The nanobody studied here covers a patch on a SprT-like family protein from Microbacterium, made up of a strand, a nearby loop, and a helix with the residues trailing it.

Target: MSDADYDFPRDEVVWEAGFAKERQYAIEHGVDVYVFESIDALHRATGITTISAQSRAFPQPTANGVGAIILLAQPVTLSAIVHEVTHVGLFWARRTARRKQRAYGWLADHPEQIAELIGNLSAVIWHSLPEEIARE

Starting nanobody: QVQLQESGGGLVQPGGSLRLSCTASESTSSISWMGWYRQISGKERELVARIYSRTGYQDYSDSVKGRFTITRDNTKNTVYLQMNSLKRGDTAVYYCNAGEYRKRKPHDIWGQGTQVTVSS

Numbering is sequential along each chain, not by an antibody scheme. All structures and verdicts on binding come from computation, with no experiment behind them. Each mutant is built on and compared with the reference, the best design so far.

## Mutant 1: S32Y/Y52Q

In the binder, Ser32 (CDR1) hydrogen-bonds to the backbone of target Ser128, and Tyr52 (CDR2) rests against target His127. Changing both is predicted to diminish binding sharply. No reliable pose emerges; crowding at 32 or loss of the ring at 52 could be responsible.

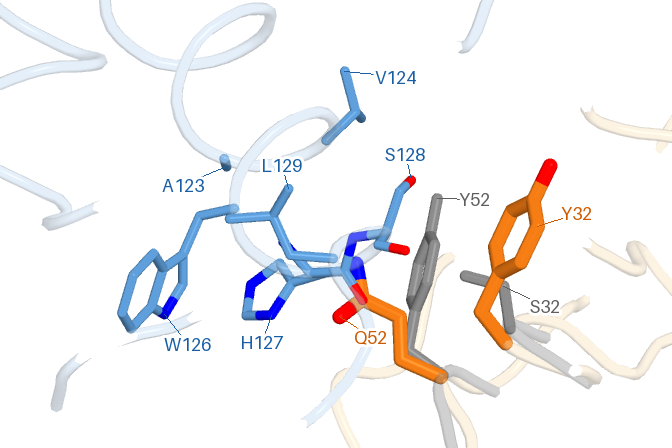
S32Y/Y52Q laid onto the reference pose near target His127 and Ser128, with old side chains gray, new ones orange and target residues blue. Dashes in these pictures mark polar contacts in a single prediction; only those that persist from model to model count as bonds in the text.

## Mutant 2: T55Y

The binder's Thr55 (CDR2) both hydrogen-bonds to and packs against target His127. With tyrosine here, computed binding goes far down. The model cannot place the nanobody confidently, perhaps because the ring is too large.

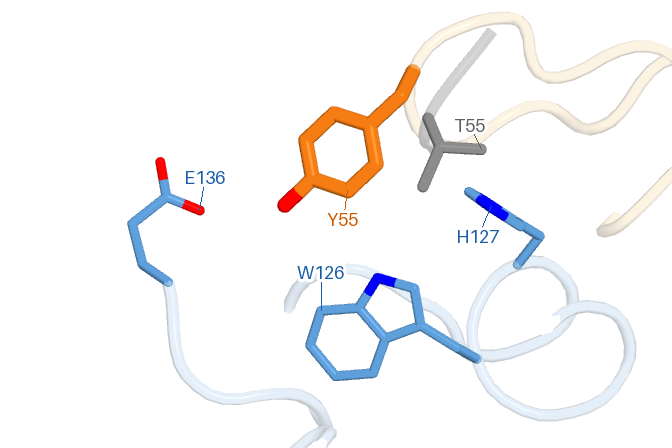
T55Y with target Trp126, His127 and Glu136.

## Mutant 3: T55F

Phenylalanine now replaces the same threonine beside target His127. The modelled interaction gets much weaker, and the pose is uncertain. Both aromatics fare badly, suggesting that this site needs a small side chain, a nearby hydroxyl, or both.

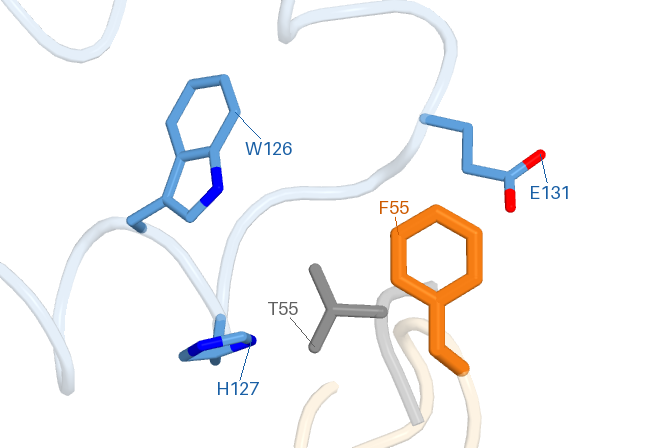
T55F with target Trp126, His127 and Glu131.

## Mutant 4: S32W/Y57D

Binder Ser32 bonds to the target's Ser128 backbone, while Tyr57 (CDR2) lies against target His127. The pair of mutations is predicted to be very harmful, leaving no dependable pose. Added bulk at 32 and a charge replacing the ring at 57 are both plausible causes.

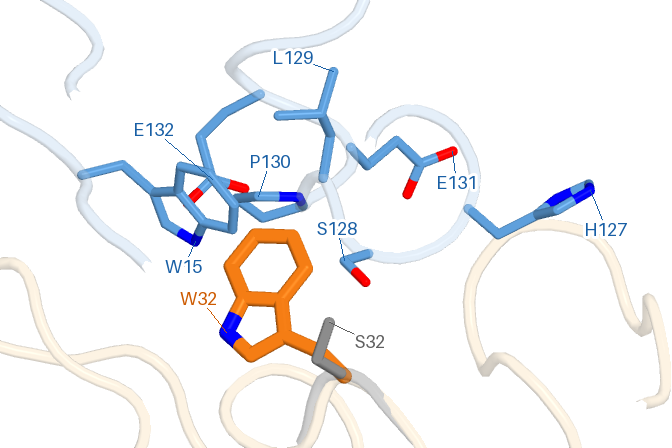
S32W laid onto the reference pose, near target His127, Ser128 and Leu129.

## Mutant 5: Y57F

This mutation removes just the hydroxyl from binder Tyr57, which leans on target His127. It is predicted to boost binding, and becomes the reference.

Phe57 keeps that contact, but the pose shifts. Binder Tyr37 now hydrogen-bonds to target Glu22, Leu47 meets target Tyr25, and Pro106 meets target Ala17. The benefit may come from this reseating, with the ring alone sufficient at 57.

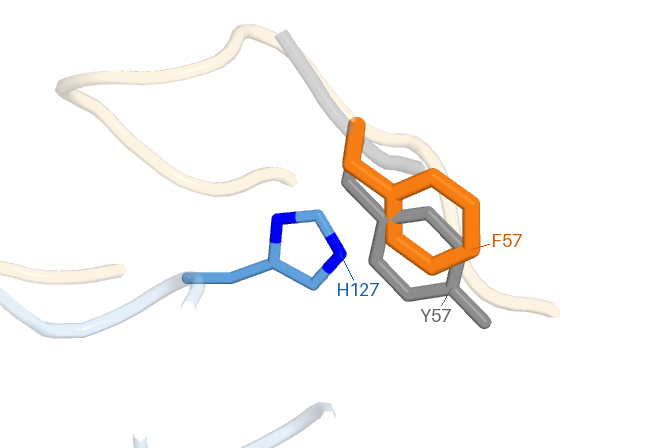
Y57F beside target His127.

## Mutant 6: Y52K/R54L

Binder Tyr52 contacts target His127. Its CDR2 neighbour Arg54 hydrogen-bonds to the target backbone at Trp126 and Leu129, lies along Trp126, Pro130, Glu131 and Ala134, and forms a salt bridge with Glu136. Computed binding drops steeply when both are replaced. No convincing pose remains. Leucine cannot supply arginine's polar bonds, though the lost ring may matter too.

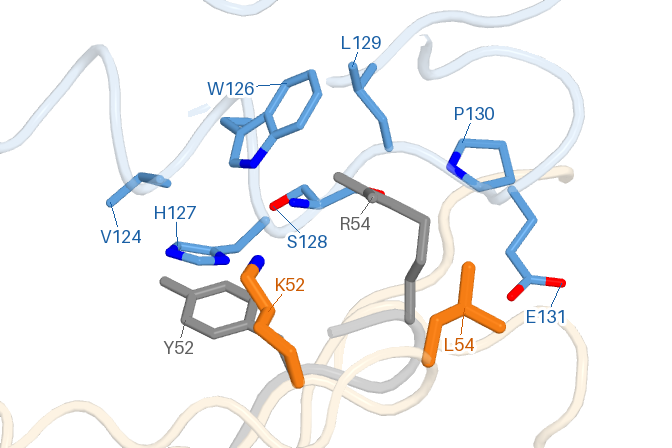
Y52K/R54L laid onto the reference pose, along target Trp126 to Glu131.

## Mutant 7: R54S/F57Y

Serine replaces binder Arg54, the partner of target Glu136, and Phe57, against target His127, reverts to tyrosine. The modelled interaction gets weaker.

In a shifted pose, Ser54 hydrogen-bonds to target Arg135 and the backbone of His127 and Leu129, but lacks arginine's packing and salt bridge. Tyr57 still touches His127. Since the reversion undoes an earlier gain, serine cannot take all the blame.

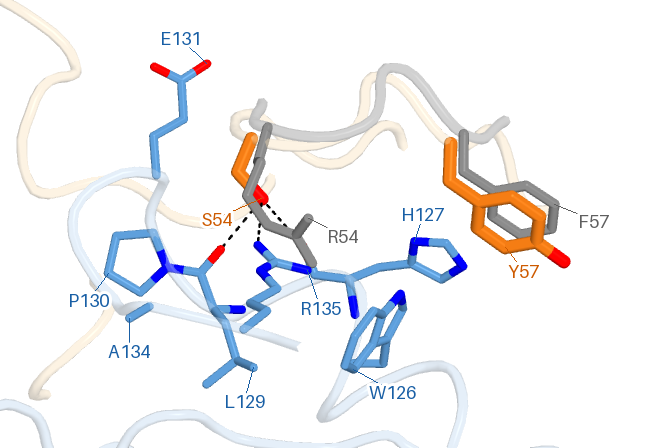
R54S/F57Y with target His127, Leu129 and Arg135.

## Mutant 8: P106A

The binder's Pro106 (CDR3) sits against Ala17 of the target strand. Alanine is predicted to be helpful, and this mutant is the new reference.

Ala106 keeps the contact and adds a backbone-to-backbone hydrogen bond with target Glu16. Binder Arg104 does likewise, Lys105 packs against Glu16, and Tyr101 bonds to the target's Ser128 backbone. Unlike proline, alanine has a backbone NH, which probably helps CDR3 pair with the strand.

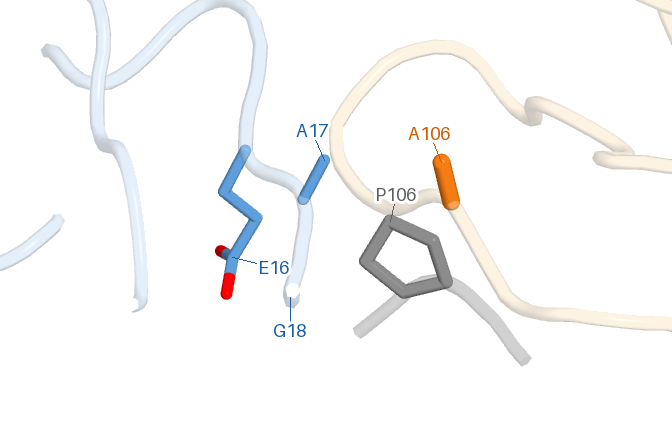
P106A alongside target Glu16, Ala17 and Gly18.

## Mutant 9: G99Q

Binder Gly99 (CDR3) has no lasting contact with the target. Glutamine here is predicted to diminish binding greatly. The pose becomes unreliable; no lost contact explains this, but the new side chain may lack room in these surroundings.

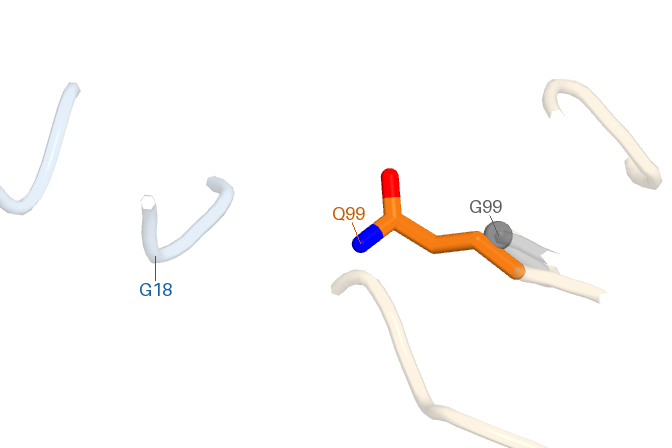
G99Q near target Gly18.

## Mutant 10: W33Y/G99Q

The same glutamine replaces the noncontacting Gly99, together with tyrosine for binder Trp33 (CDR1), which presses on target Ser128. Computed binding goes up, and both mutations are carried forward.

Tyr33 only grazes Ser128, and Gln99 brushes target Ala17, Gly18, Phe19 and Ser128. Binder Tyr101 loses its Ser128 bond but meets target Pro130, while Ala106 reaches target Trp15. The smaller ring at 33 may make room for glutamine: a mutation's effect can depend on its neighbours. W33Y is not tested alone.

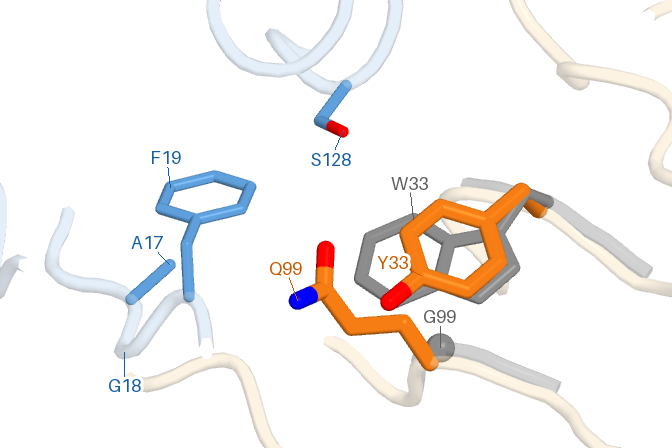
W33Y/G99Q with target Ala17, Gly18, Phe19 and Ser128.

## Mutant 11: K105R/H107L

In the binder's CDR3, Lys105 lies against target Glu16, and His107 makes no regular contact. The modelled interaction gets stronger, so this pair enters the reference.

Arg105 adds a salt bridge to Glu16, while Leu107 stays clear of the target. Binder Tyr52 gains target Val124, and Arg104 gains target Trp15. The salt bridge is an attractive explanation, but neither mutation is isolated.

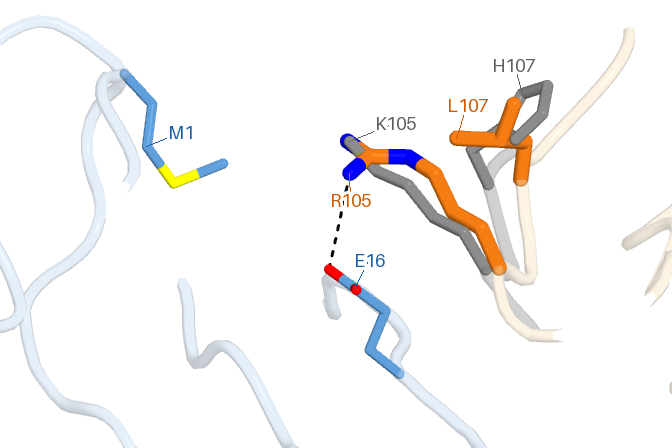
K105R/H107L with target Met1 and Glu16.

## Mutant 12: I31F/D108E

Binder Ile31 (CDR1) has no stable target contact, and Asp108 (CDR3) just skims target Gly18. Together, the replacements are predicted to be harmful.

Neither new residue engages the target. Binder Tyr37, Tyr52 and Arg104 lose their packing against target Glu22, Val124 and Trp15, respectively, suggesting an indirect effect on loop shape.

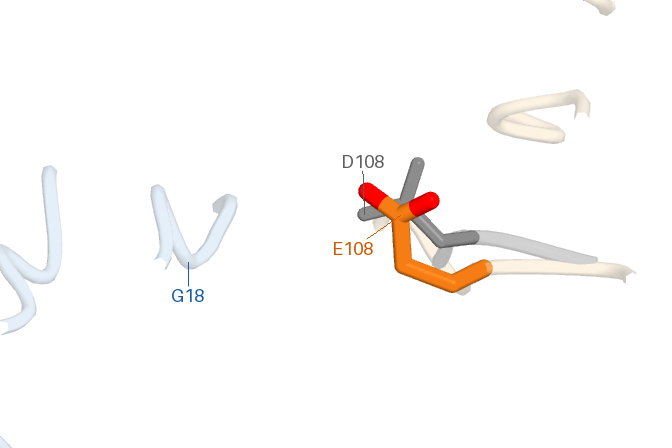
D108E near target Gly18.

## Mutant 13: Y52T/F57K

Binder Tyr52 now covers target Val124, His127 and Ser128, and Phe57 flanks His127. Without these rings, computed binding goes down heavily and no pose is trustworthy. Threonine and lysine probably cannot reproduce the broad aromatic surfaces around the histidine.

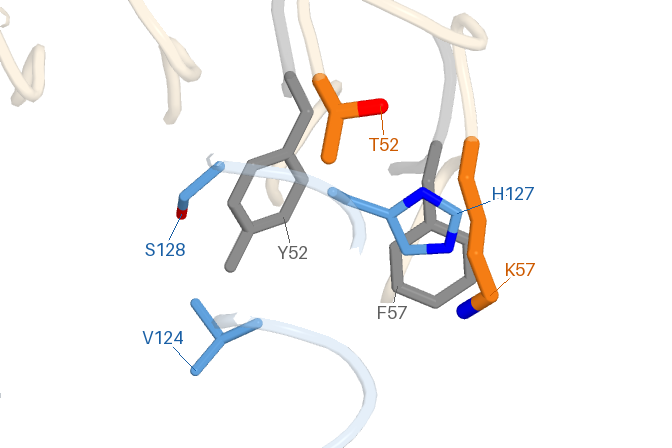
Y52T/F57K with target Val124, His127 and Ser128.

## Mutant 14: A106S

Binder Ala106 touches target Trp15 and Ala17 and pairs with the Glu16 backbone. Adding a hydroxyl is predicted to diminish binding.

Ser106 keeps the pairing and the Ala17 contact, and even adds a hydrogen bond to the Glu16 backbone. However, both it and binder Arg104 lose Trp15. Nonpolar packing seems worth more here than the extra bond.

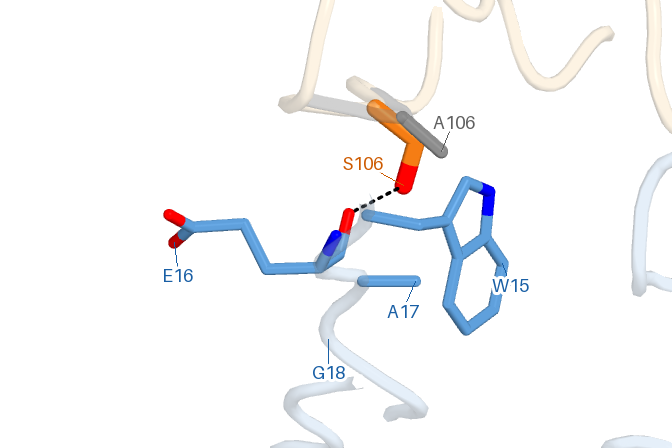
A106S beside target Trp15, Glu16 and Ala17.

## Mutant 15: Y52D

Aspartate replaces binder Tyr52, which spans target Val124, His127 and Ser128. The modelled interaction gets far weaker, with no credible pose. This single mutation shows that position 52 matters in itself. Every replacement tried there lacks a ring, so lost aromatic packing is a reasonable common cause.

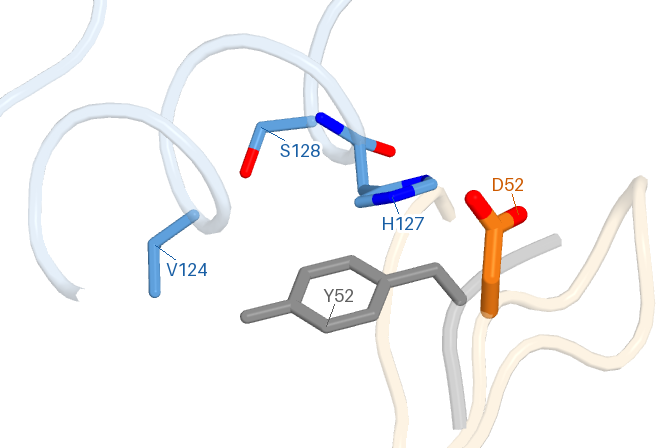
Y52D with target Val124, His127 and Ser128.

## Mutant 16: Q58L/E100Y

Neither Gln58 (CDR2) nor Glu100 (CDR3) of the binder consistently touches the target. The mutations are predicted to be harmless but bring no clear gain, so the reference stays.

Both new side chains remain out of contact. Binder Arg104 gains a bond to the target's Val13 backbone, perhaps offsetting the packing that Tyr52 loses on target Val124 and Ser128, and Arg54 on target Pro130.

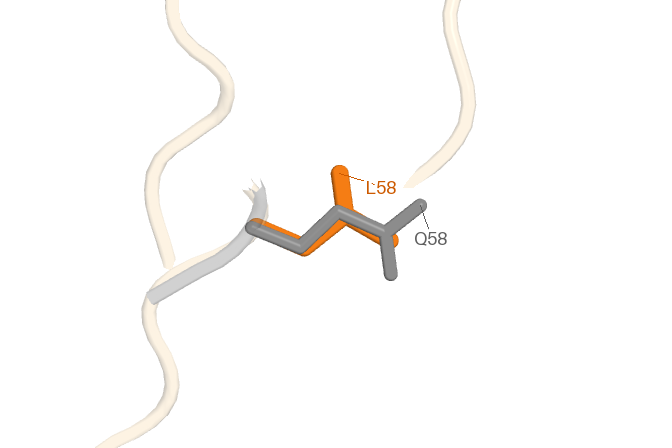
Q58L, with no target residue close enough to draw.

## Mutant 17: R54N/R105N

Binder Arg54 grips the end of the target helix and pairs with Glu136, while Arg105 pairs with target Glu16. With asparagine at both, computed binding falls a long way.

Asn54 retains only the bond to the target's Leu129 backbone and contact with Glu131. Asn105 still touches Glu16, but both salt bridges disappear, as does the one from binder Arg104 to Glu16. Short, neutral side chains appear poorly suited to these acidic partners.

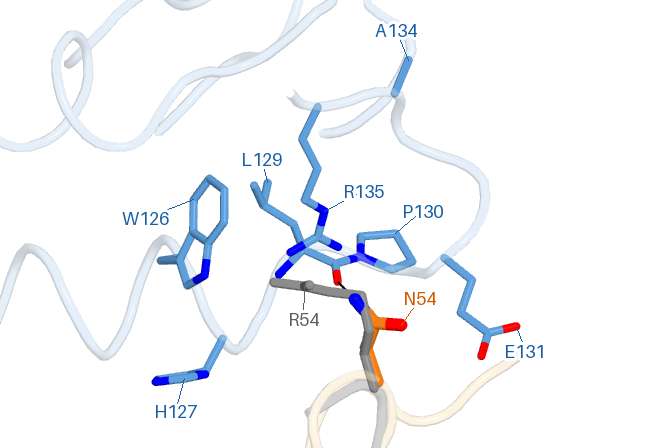
R54N with target Leu129, Glu131 and Glu136.

## What the target wants

The best design is mutant 11, carrying W33Y/Y57F/G99Q/K105R/P106A/H107L. Its interface is confidently modelled, and its predicted binding is far stronger than that of the starting nanobody.

Final nanobody: QVQLQESGGGLVQPGGSLRLSCTASESTSSISYMGWYRQISGKERELVARIYSRTGFQDYSDSVKGRFTITRDNTKNTVYLQMNSLKRGDTAVYYCNAQEYRKRRALDIWGQGTQVTVSS

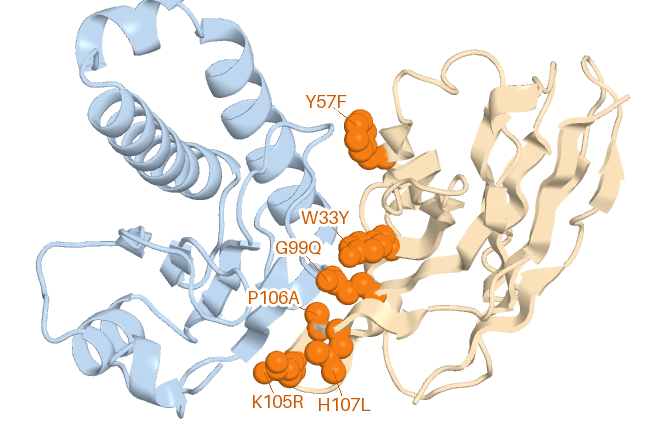
The whole final complex, with the target pale blue, the binder pale orange and side chains that differ from the start as orange spheres.

At the target helix, the predictions favor surrounding His127 with the binder's aromatic Tyr52 and Phe57 and small, hydrogen-bonding Thr55. They also favor a small Ser32 beside target Ser128 and a long, positive Arg54 reaching target Glu136, although these positions are only changed alongside others.

At the target strand, they favor binder arginines at 104 and 105 facing Glu16, and a small nonpolar residue at 106 whose backbone is free to pair. Binder Tyr101 packs on target Trp15 and Pro130. Binder Tyr37, Leu47 and Asp59, never mutated, hold the target loop from Glu22 to Tyr25.

The predictions argue against aromatics at binder position 55, removing the ring at 52, trading the arginines for short neutral residues, proline or serine at 106, and glutamine at 99 while 33 is still tryptophan.